Target, a putative ABC transport system ATP-binding protein from Saccharopolyspora: MSGGIPVSGGAVVSRVTKRFGRPGRETTALDSVDLRIAPGRFTTVIGAANSGKSVLMRCLAGLERPTSGAVFVEGTDLASLGELDLTEFRRERIGMLFQQSNLLPELTALDNVLLPFDIAGTRPDPALLEQVLDVLAVRDLLEQRPTRMSPSERHRIALARILAQQPDIVLADEPMKSLDAVTARHLLRILRRCCTEFGRTVVLFSADSTSAAYSDRIVSLKSGRVTNDQERPADCPCCPDGGVPEIA

Starting nanobody (VHH): QVQLQESGGGLVQAGGSLRLSCAASGGTFNSPIMGWFRQAPGKEREFVAASFWNLGSTYYADSVRGRFTISRDNAKNTVYLEMNSLKPEDTAVYYCAAYSPLGDYFFLEEEYGFWGQGTQVTVSS

A model of the two together, with the target as the first chain:
Amino acid sequence: MSGGIPVSGGAVVSRVTKRFGRPGRETTALDSVDLRIAPGRFTTVIGAANSGKSVLMRCLAGLERPTSGAVFVEGTDLASLGELDLTEFRRERIGMLFQQSNLLPELTALDNVLLPFDIAGTRPDPALLEQVLDVLAVRDLLEQRPTRMSPSERHRIALARILAQQPDIVLADEPMKSLDAVTARHLLRILRRCCTEFGRTVVLFSADSTSAAYSDRIVSLKSGRVTNDQERPADCPCCPDGGVPEIA
Amino acid sequence: QVQLQESGGGLVQAGGSLRLSCAASGGTFNSPIMGWFRQAPGKEREFVAASFWNLGSTYYADSVRGRFTISRDNAKNTVYLEMNSLKPEDTAVYYCAAYSPLGDYFFLEEEYGFWGQGTQVTVSS
Repeated sequence: MSGGIPVSGGAVVSRVTKRFGRPGRETTALDSVDLRIAPGRFTTVIGAANSGKSVLMRCLAGLERPTSGAVFVEGTDLASLGELDLTEFRRERIGMLFQQSNLLPELTALDNVLLPFDIAGTRPDPALLEQVLDVLAVRDLLEQRPTRMSPSERHRIALARILAQQPDIVLADEPMKSLDAVTARHLLRILRRCCTEFGRTVVLFSADSTSAAYSDRIVSLKSGRVTNDQERPADCPCCPDGGVPEIA
Repeated sequence: QVQLQESGGGLVQAGGSLRLSCAASGGTFNSPIMGWFRQAPGKEREFVAASFWNLGSTYYADSVRGRFTISRDNAKNTVYLEMNSLKPEDTAVYYCAAYSPLGDYFFLEEEYGFWGQGTQVTVSS
């Protein structure tokens, strides 16, 4: 959609280096990382512990400033933003899904979805909200509290909270960790629907290479460097059920 | 202009209790979310608890759930952290923080715009 999408959609990581620690005792978490994330596509970044994948996600989210290099999200150089503008940009443009769903246990599922709007004193687009609730299949959950919900259900509510805010890009940090294989595949299919149903850019950060089967592009990160970057073949035998998942 | 000052830290034996206070000054205190974070020696600062003014809700890190209670006294512009059944692993500098009104990720320290200077809690075995 040319009229609704910025010319420089997606995200670009340009020669990003990130070091931590004091002079003489620095640890390099990212070492001149180059990465282009296409708008409206599902990219998986595969990396083990200490690969730098969490640091890369934080740089993309504007939660961590690179030591050198630049990060662009939807054409905006994050370094050009002061702290207040960066916080606003993150709120408006970037959704983040973490391993923990971080739902408030005292609130119903619906109240959790509406939480960002209640904090901001605003209201969601009602048509979009209805679509989000339908696609994520959470309508039956709306009056339940998180303690009565499965991990998959909690993640779907967390994702509903994110999508209702209309982010351009969704960054997911190990959201399937501690889920069984069936539940993990269900969540991965939902993340793919964020791209196909809502036109959002999705970046998944995972240590589990089997999760990459659900994405359009696979990037390998090791010791802070991109070691492989390739588009997933459309007809790969190891690919998950990628078509319409249920009976129409 | 919100200024935050923690107090109530100290040395306590394992199994004991402490109550931390965080007084807000420098203007009308109206942050929708107040949080506590802590930093143990050699570790990154981590989320402990958050209190949501308008919702009456609280959220706790798993490591402290059931042992710590966050509360607010809006008349005094003060947030409290009641810490019970303390363990040596709870030893840290505890920071009070006020949430940026534009954020919705209350567990991320980067979403908090105002911070206290911290108070030391030491739990001996």

The site on the target combines a hydrophobic stretch (M96, F98, L103, L104) with polar N102 and E106 and helices bearing R58, R90, R91 and P116. The nanobody meets it with CDR2 and CDR3. Numbering runs sequentially along each chain, without an antibody scheme. Every structure and outcome here is computed, and none has been confirmed by experiment.

## Candidate 1

G103P+Y105N+F107V makes predicted affinity far lower, and no reliable pose emerges. In the starting CDR3, Y105 hydrogen-bonds to the target's M96 backbone, and both Y105 and F107 rest on its F98. Smaller side chains probably leave that surface uncovered, though proline may also distort the loop.

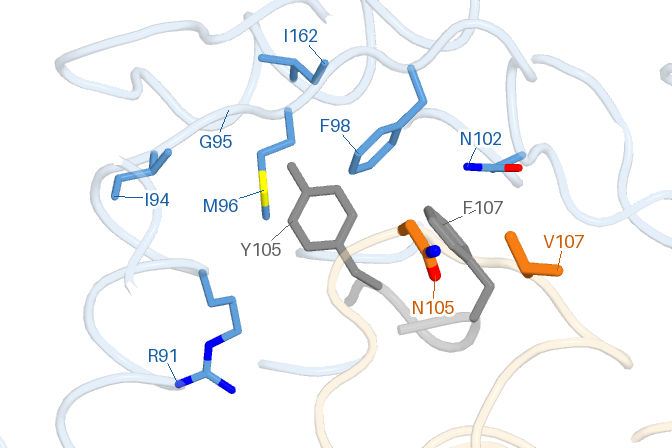
Y105N and F107V near target M96, F98 and N102, with old side chains gray, new ones orange and target residues blue. Throughout, dashed lines are the polar contacts of just the one model drawn; only those that persist from model to model count as bonds in the text.

## Candidate 2

With F29S+S57A+L102G, predicted affinity is higher, and this becomes the current lead. In CDR2, A57 settles against target L107, which serine only grazed. In CDR3, G102 gives up leucine's contact with target E88 but keeps the backbone hydrogen bond to R91. The backbones of binder S100 and P101 now bond to R91 too, perhaps helped by glycine's flexibility, while binder D104 loses its bond to Q165. Position 29 makes no lasting contact either way.

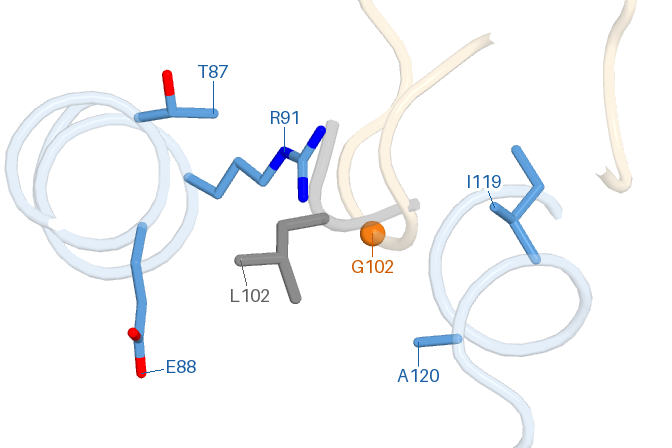
L102G beside target T87, E88 and R91.

## Candidate 3

Predicted affinity is far lower for F52L+F106R, which cannot be placed with confidence. In the lead, CDR2's F52 and CDR3's F106 both lean on target L104. Leucine offers less surface, and arginine brings charge to a greasy spot.

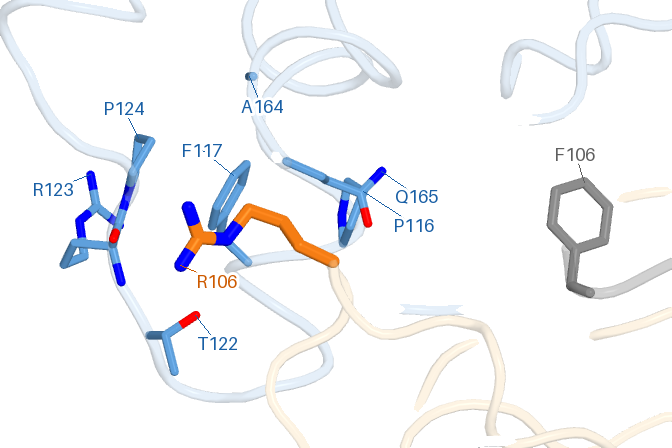
F106R overlaid on the lead's pose, with target P116, F117 and R123.

## Candidate 4

P32F+Y105S+E111G gives much lower predicted affinity and no dependable pose. It removes the tyrosine ring from target M96 and F98, along with binder E111's salt bridges to R90 and R91. It also adds bulk where CDR1's P32 touches target I119. Any of these could be responsible.

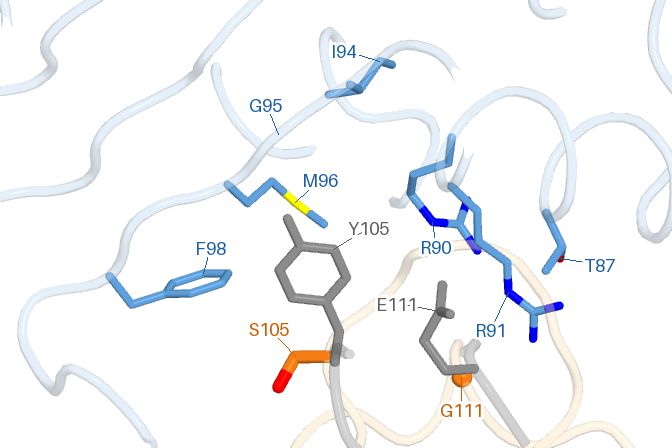
Y105S and E111G overlaid on the lead's pose, near target R90, R91, M96 and F98.

## Candidate 5

S100R+D104V, both in CDR3, yields higher predicted affinity and becomes the current lead. R100 trades serine's backbone bond to target R91 for packing along E83, L84 and T87. V104 sacrifices aspartate's salt bridge to target R161 but stays on P116, a plausible partner for a nonpolar side chain.

Binder Y105 gains a bond to the target's I94 backbone, while binder L108 leaves F98 and E111 loses its bridge to R91. The added packing may outweigh the lost charge pairs.

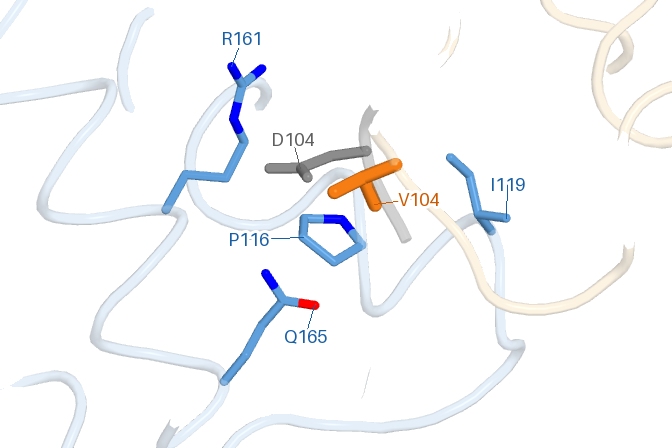
D104V among target P116, I119, R161 and Q165.

## Candidate 6

For F52Y+Y59H+E110L, predicted affinity is far lower. Y52 gains a hydrogen bond to target D118 but slips off L104. Also in CDR2, H59 keeps only target L104, losing tyrosine's bond to N102 and its packing on N102 and L103. CDR3's L110 still touches target L63 but cannot form glutamate's salt bridge with R58. The new bond apparently does not repay these losses.

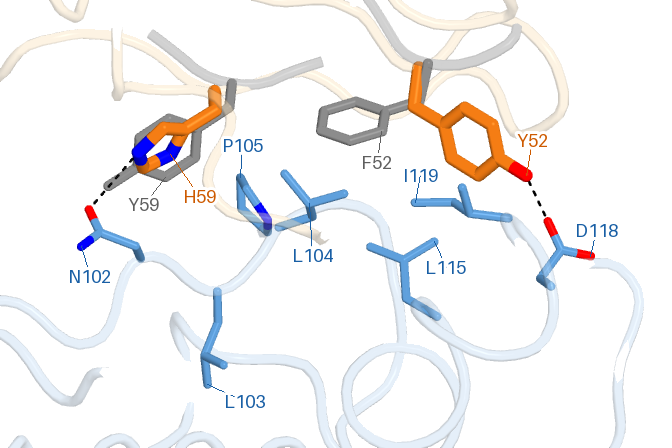
Y59H and F52Y around target N102, L103, L104 and D118.

## Candidate 7

F106N+L108R leaves predicted affinity much lower and the pose uncertain. The lead's F106 covers target N102 and L104, and its L108 sits on L63. Polar replacements likely match those leucines poorly.

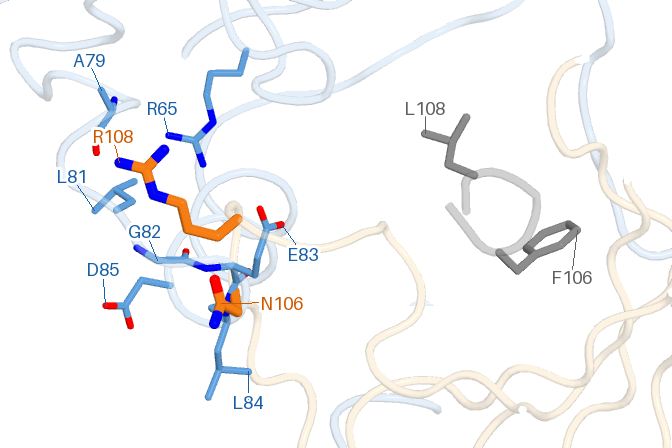
F106N and L108R overlaid on the lead's pose, with target R65, L81 and E83.

## Candidate 8

Predicted affinity is far lower with P32G+T58E+F106L. CDR2's T58 hydrogen-bonds to target E106, whereas E58 hardly reaches it, possibly because like charges repel. Binder L106 holds target L104 but loses N102, and G32 gives up proline's faint touch on I119. Binder F52 also shifts from target L104 to I119.

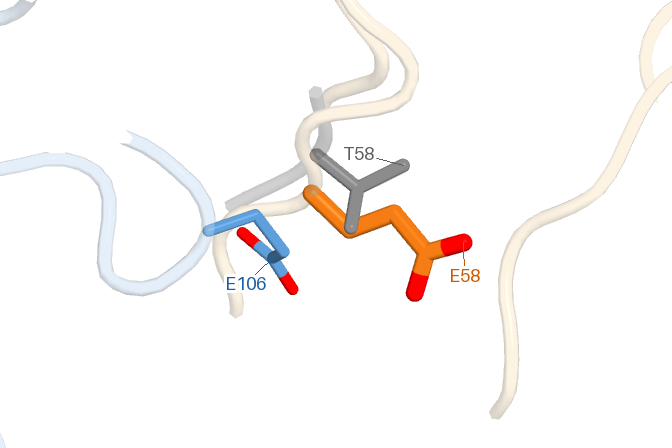
T58E next to target E106.

## Candidate 9

F52A+G102D+F107I has far lower predicted affinity, with no trustworthy pose. Alanine removes the ring lying on target L104 and L115, and isoleucine replaces the one on F98 and N102. The new aspartate may also disturb the binder's backbone bond to target R91.

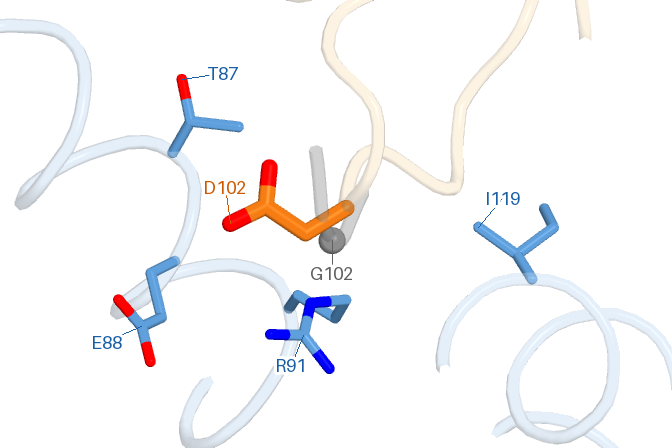
G102D near target T87, E88 and R91.

## Candidate 10

With L55G+F106G, predicted affinity is much lower and the placement unresolved. CDR2's L55 only brushes target L107, L115 and D118, so stripping F106 from the target's N102 and L104 seems the likelier cause, though the effects are not separated.

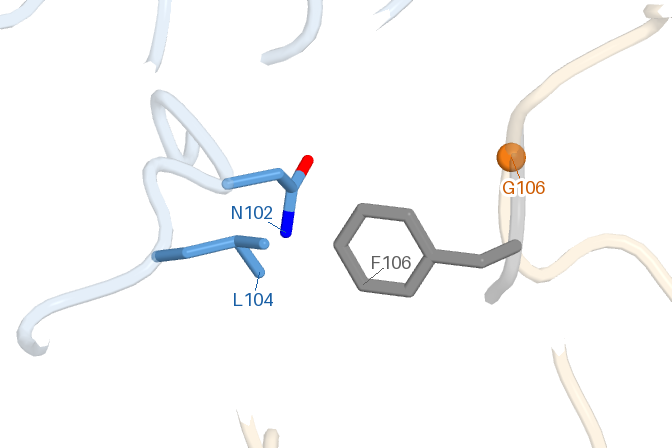
F106G overlaid on the lead's pose, by target N102 and L104.

## Candidate 11

G102S+Y105R sends predicted affinity far lower, again without a credible pose. Serine restricts the backbone that bonds to target R91. Arginine can donate hydrogen bonds, but like asparagine and serine at binder position 105, it lacks an aromatic ring for target M96 and F98.

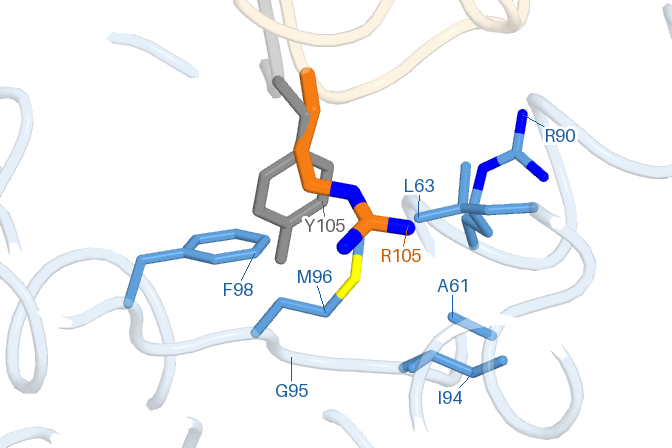
Y105R overlaid on the lead's pose, among target I94, M96 and F98.

## Candidate 12

Predicted affinity is much lower for F106L+L108Y, and its pose is unreliable. Both side chains remain largely hydrophobic, which suggests shape matters too. Leucine may underfill the space by target N102 and L104, and tyrosine may fit poorly against L63.

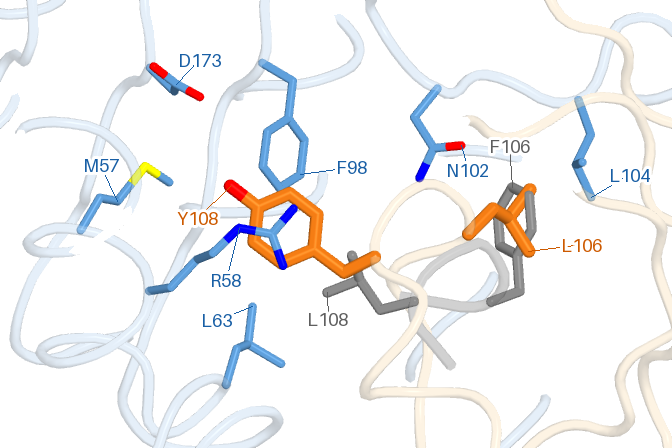
L108Y and F106L near target L63, F98, N102 and L104.

## Candidate 13

P101G+F107V+L108K results in far lower predicted affinity. Binder V107 loses target F98 and only skims N102, while K108 moves from L63 to F98, leaving less hydrophobic cover. G101 grazes target T87 as proline did, but the neighboring G102 loses its backbone bond to R91.

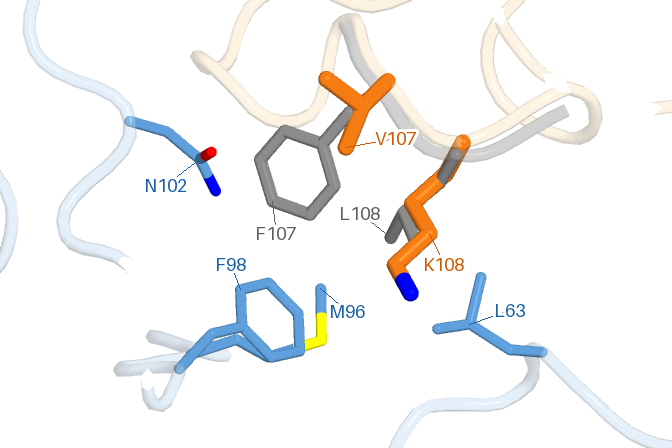
L108K and F107V with target L63, F98 and N102.

## Candidate 14

For G102L+F107Y, predicted affinity is much lower. The restored leucine barely meets target T87 and R91, and glycine's backbone bond to R91 disappears. Y107 keeps phenylalanine's contacts with target F98 and N102, but binder Y105 leaves F98 as L108 returns to it. The starting design held a pose with leucine at 102, so these modest shifts do not fully explain the drop.

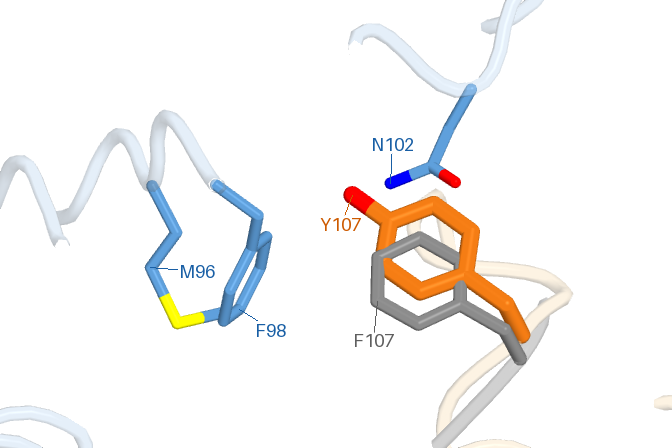
F107Y against target M96, F98 and N102.

## Candidate 15

R100S+E111D gives lower predicted affinity. S100 makes only glancing contact with target L84 and T87, where arginine lay along both and E83. D111 preserves the salt bridge to target R90, so the lost packing is the more visible explanation, although the shorter acid could contribute.

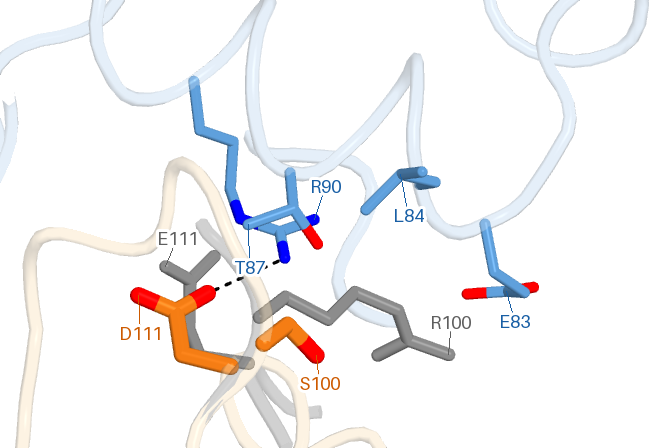
R100S and E111D near target E83, L84, T87 and R90.

## What this target wants

The best design is candidate 5, which carries F29S+S57A+L102G+S100R+D104V and has a confidently modelled interface. Its predicted affinity is far higher than the starting nanobody's.

Final sequence: QVQLQESGGGLVQAGGSLRLSCAASGGTSNSPIMGWFRQAPGKEREFVAASFWNLGATYYADSVRGRFTISRDNAKNTVYLEMNSLKPEDTAVYYCAAYRPGGVYFFLEEEYGFWGQGTQVTVSS

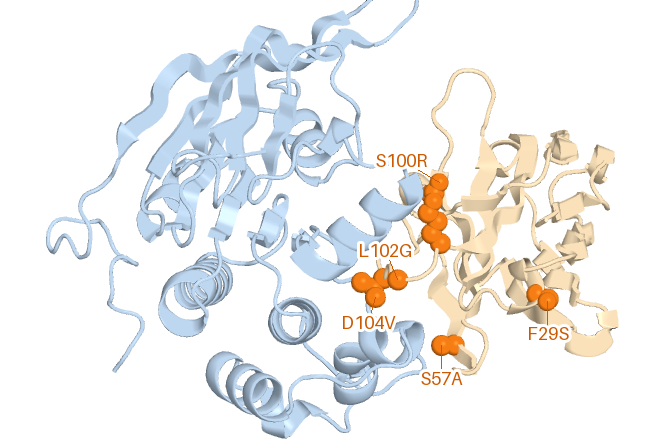
The final complex, with the target pale blue, the binder pale orange and side chains that differ from the start as orange spheres.

Changes always came in groups, so preferences at single positions are inferences. The predictions favor an aromatic core on the binder: F52, Y59 and F106 around target L104, and Y105 and F107 on target F98. The tyrosines also supply hydrogen bonds, Y59 to target N102 and Y105 to the backbone of I94 and M96.

Around that core, they favor modest nonpolar side chains, with A57 on target L107, V104 on P116 and L108 on L63. Binder position 100 appears to suit a long side chain along the target's E83–T87 helix, and 102 a glycine whose backbone reaches R91. Binder T58 hydrogen-bonds to target E106, and the acids E110 and E111 pair with R58 and R90.

The predictions argue against shrinking or charging the aromatic core, putting charge or bulk at binder position 108, or facing target E106 with another acid. Even swapping phenylalanine for tyrosine at binder position 52 or 107 appears only in designs with far lower predicted affinity.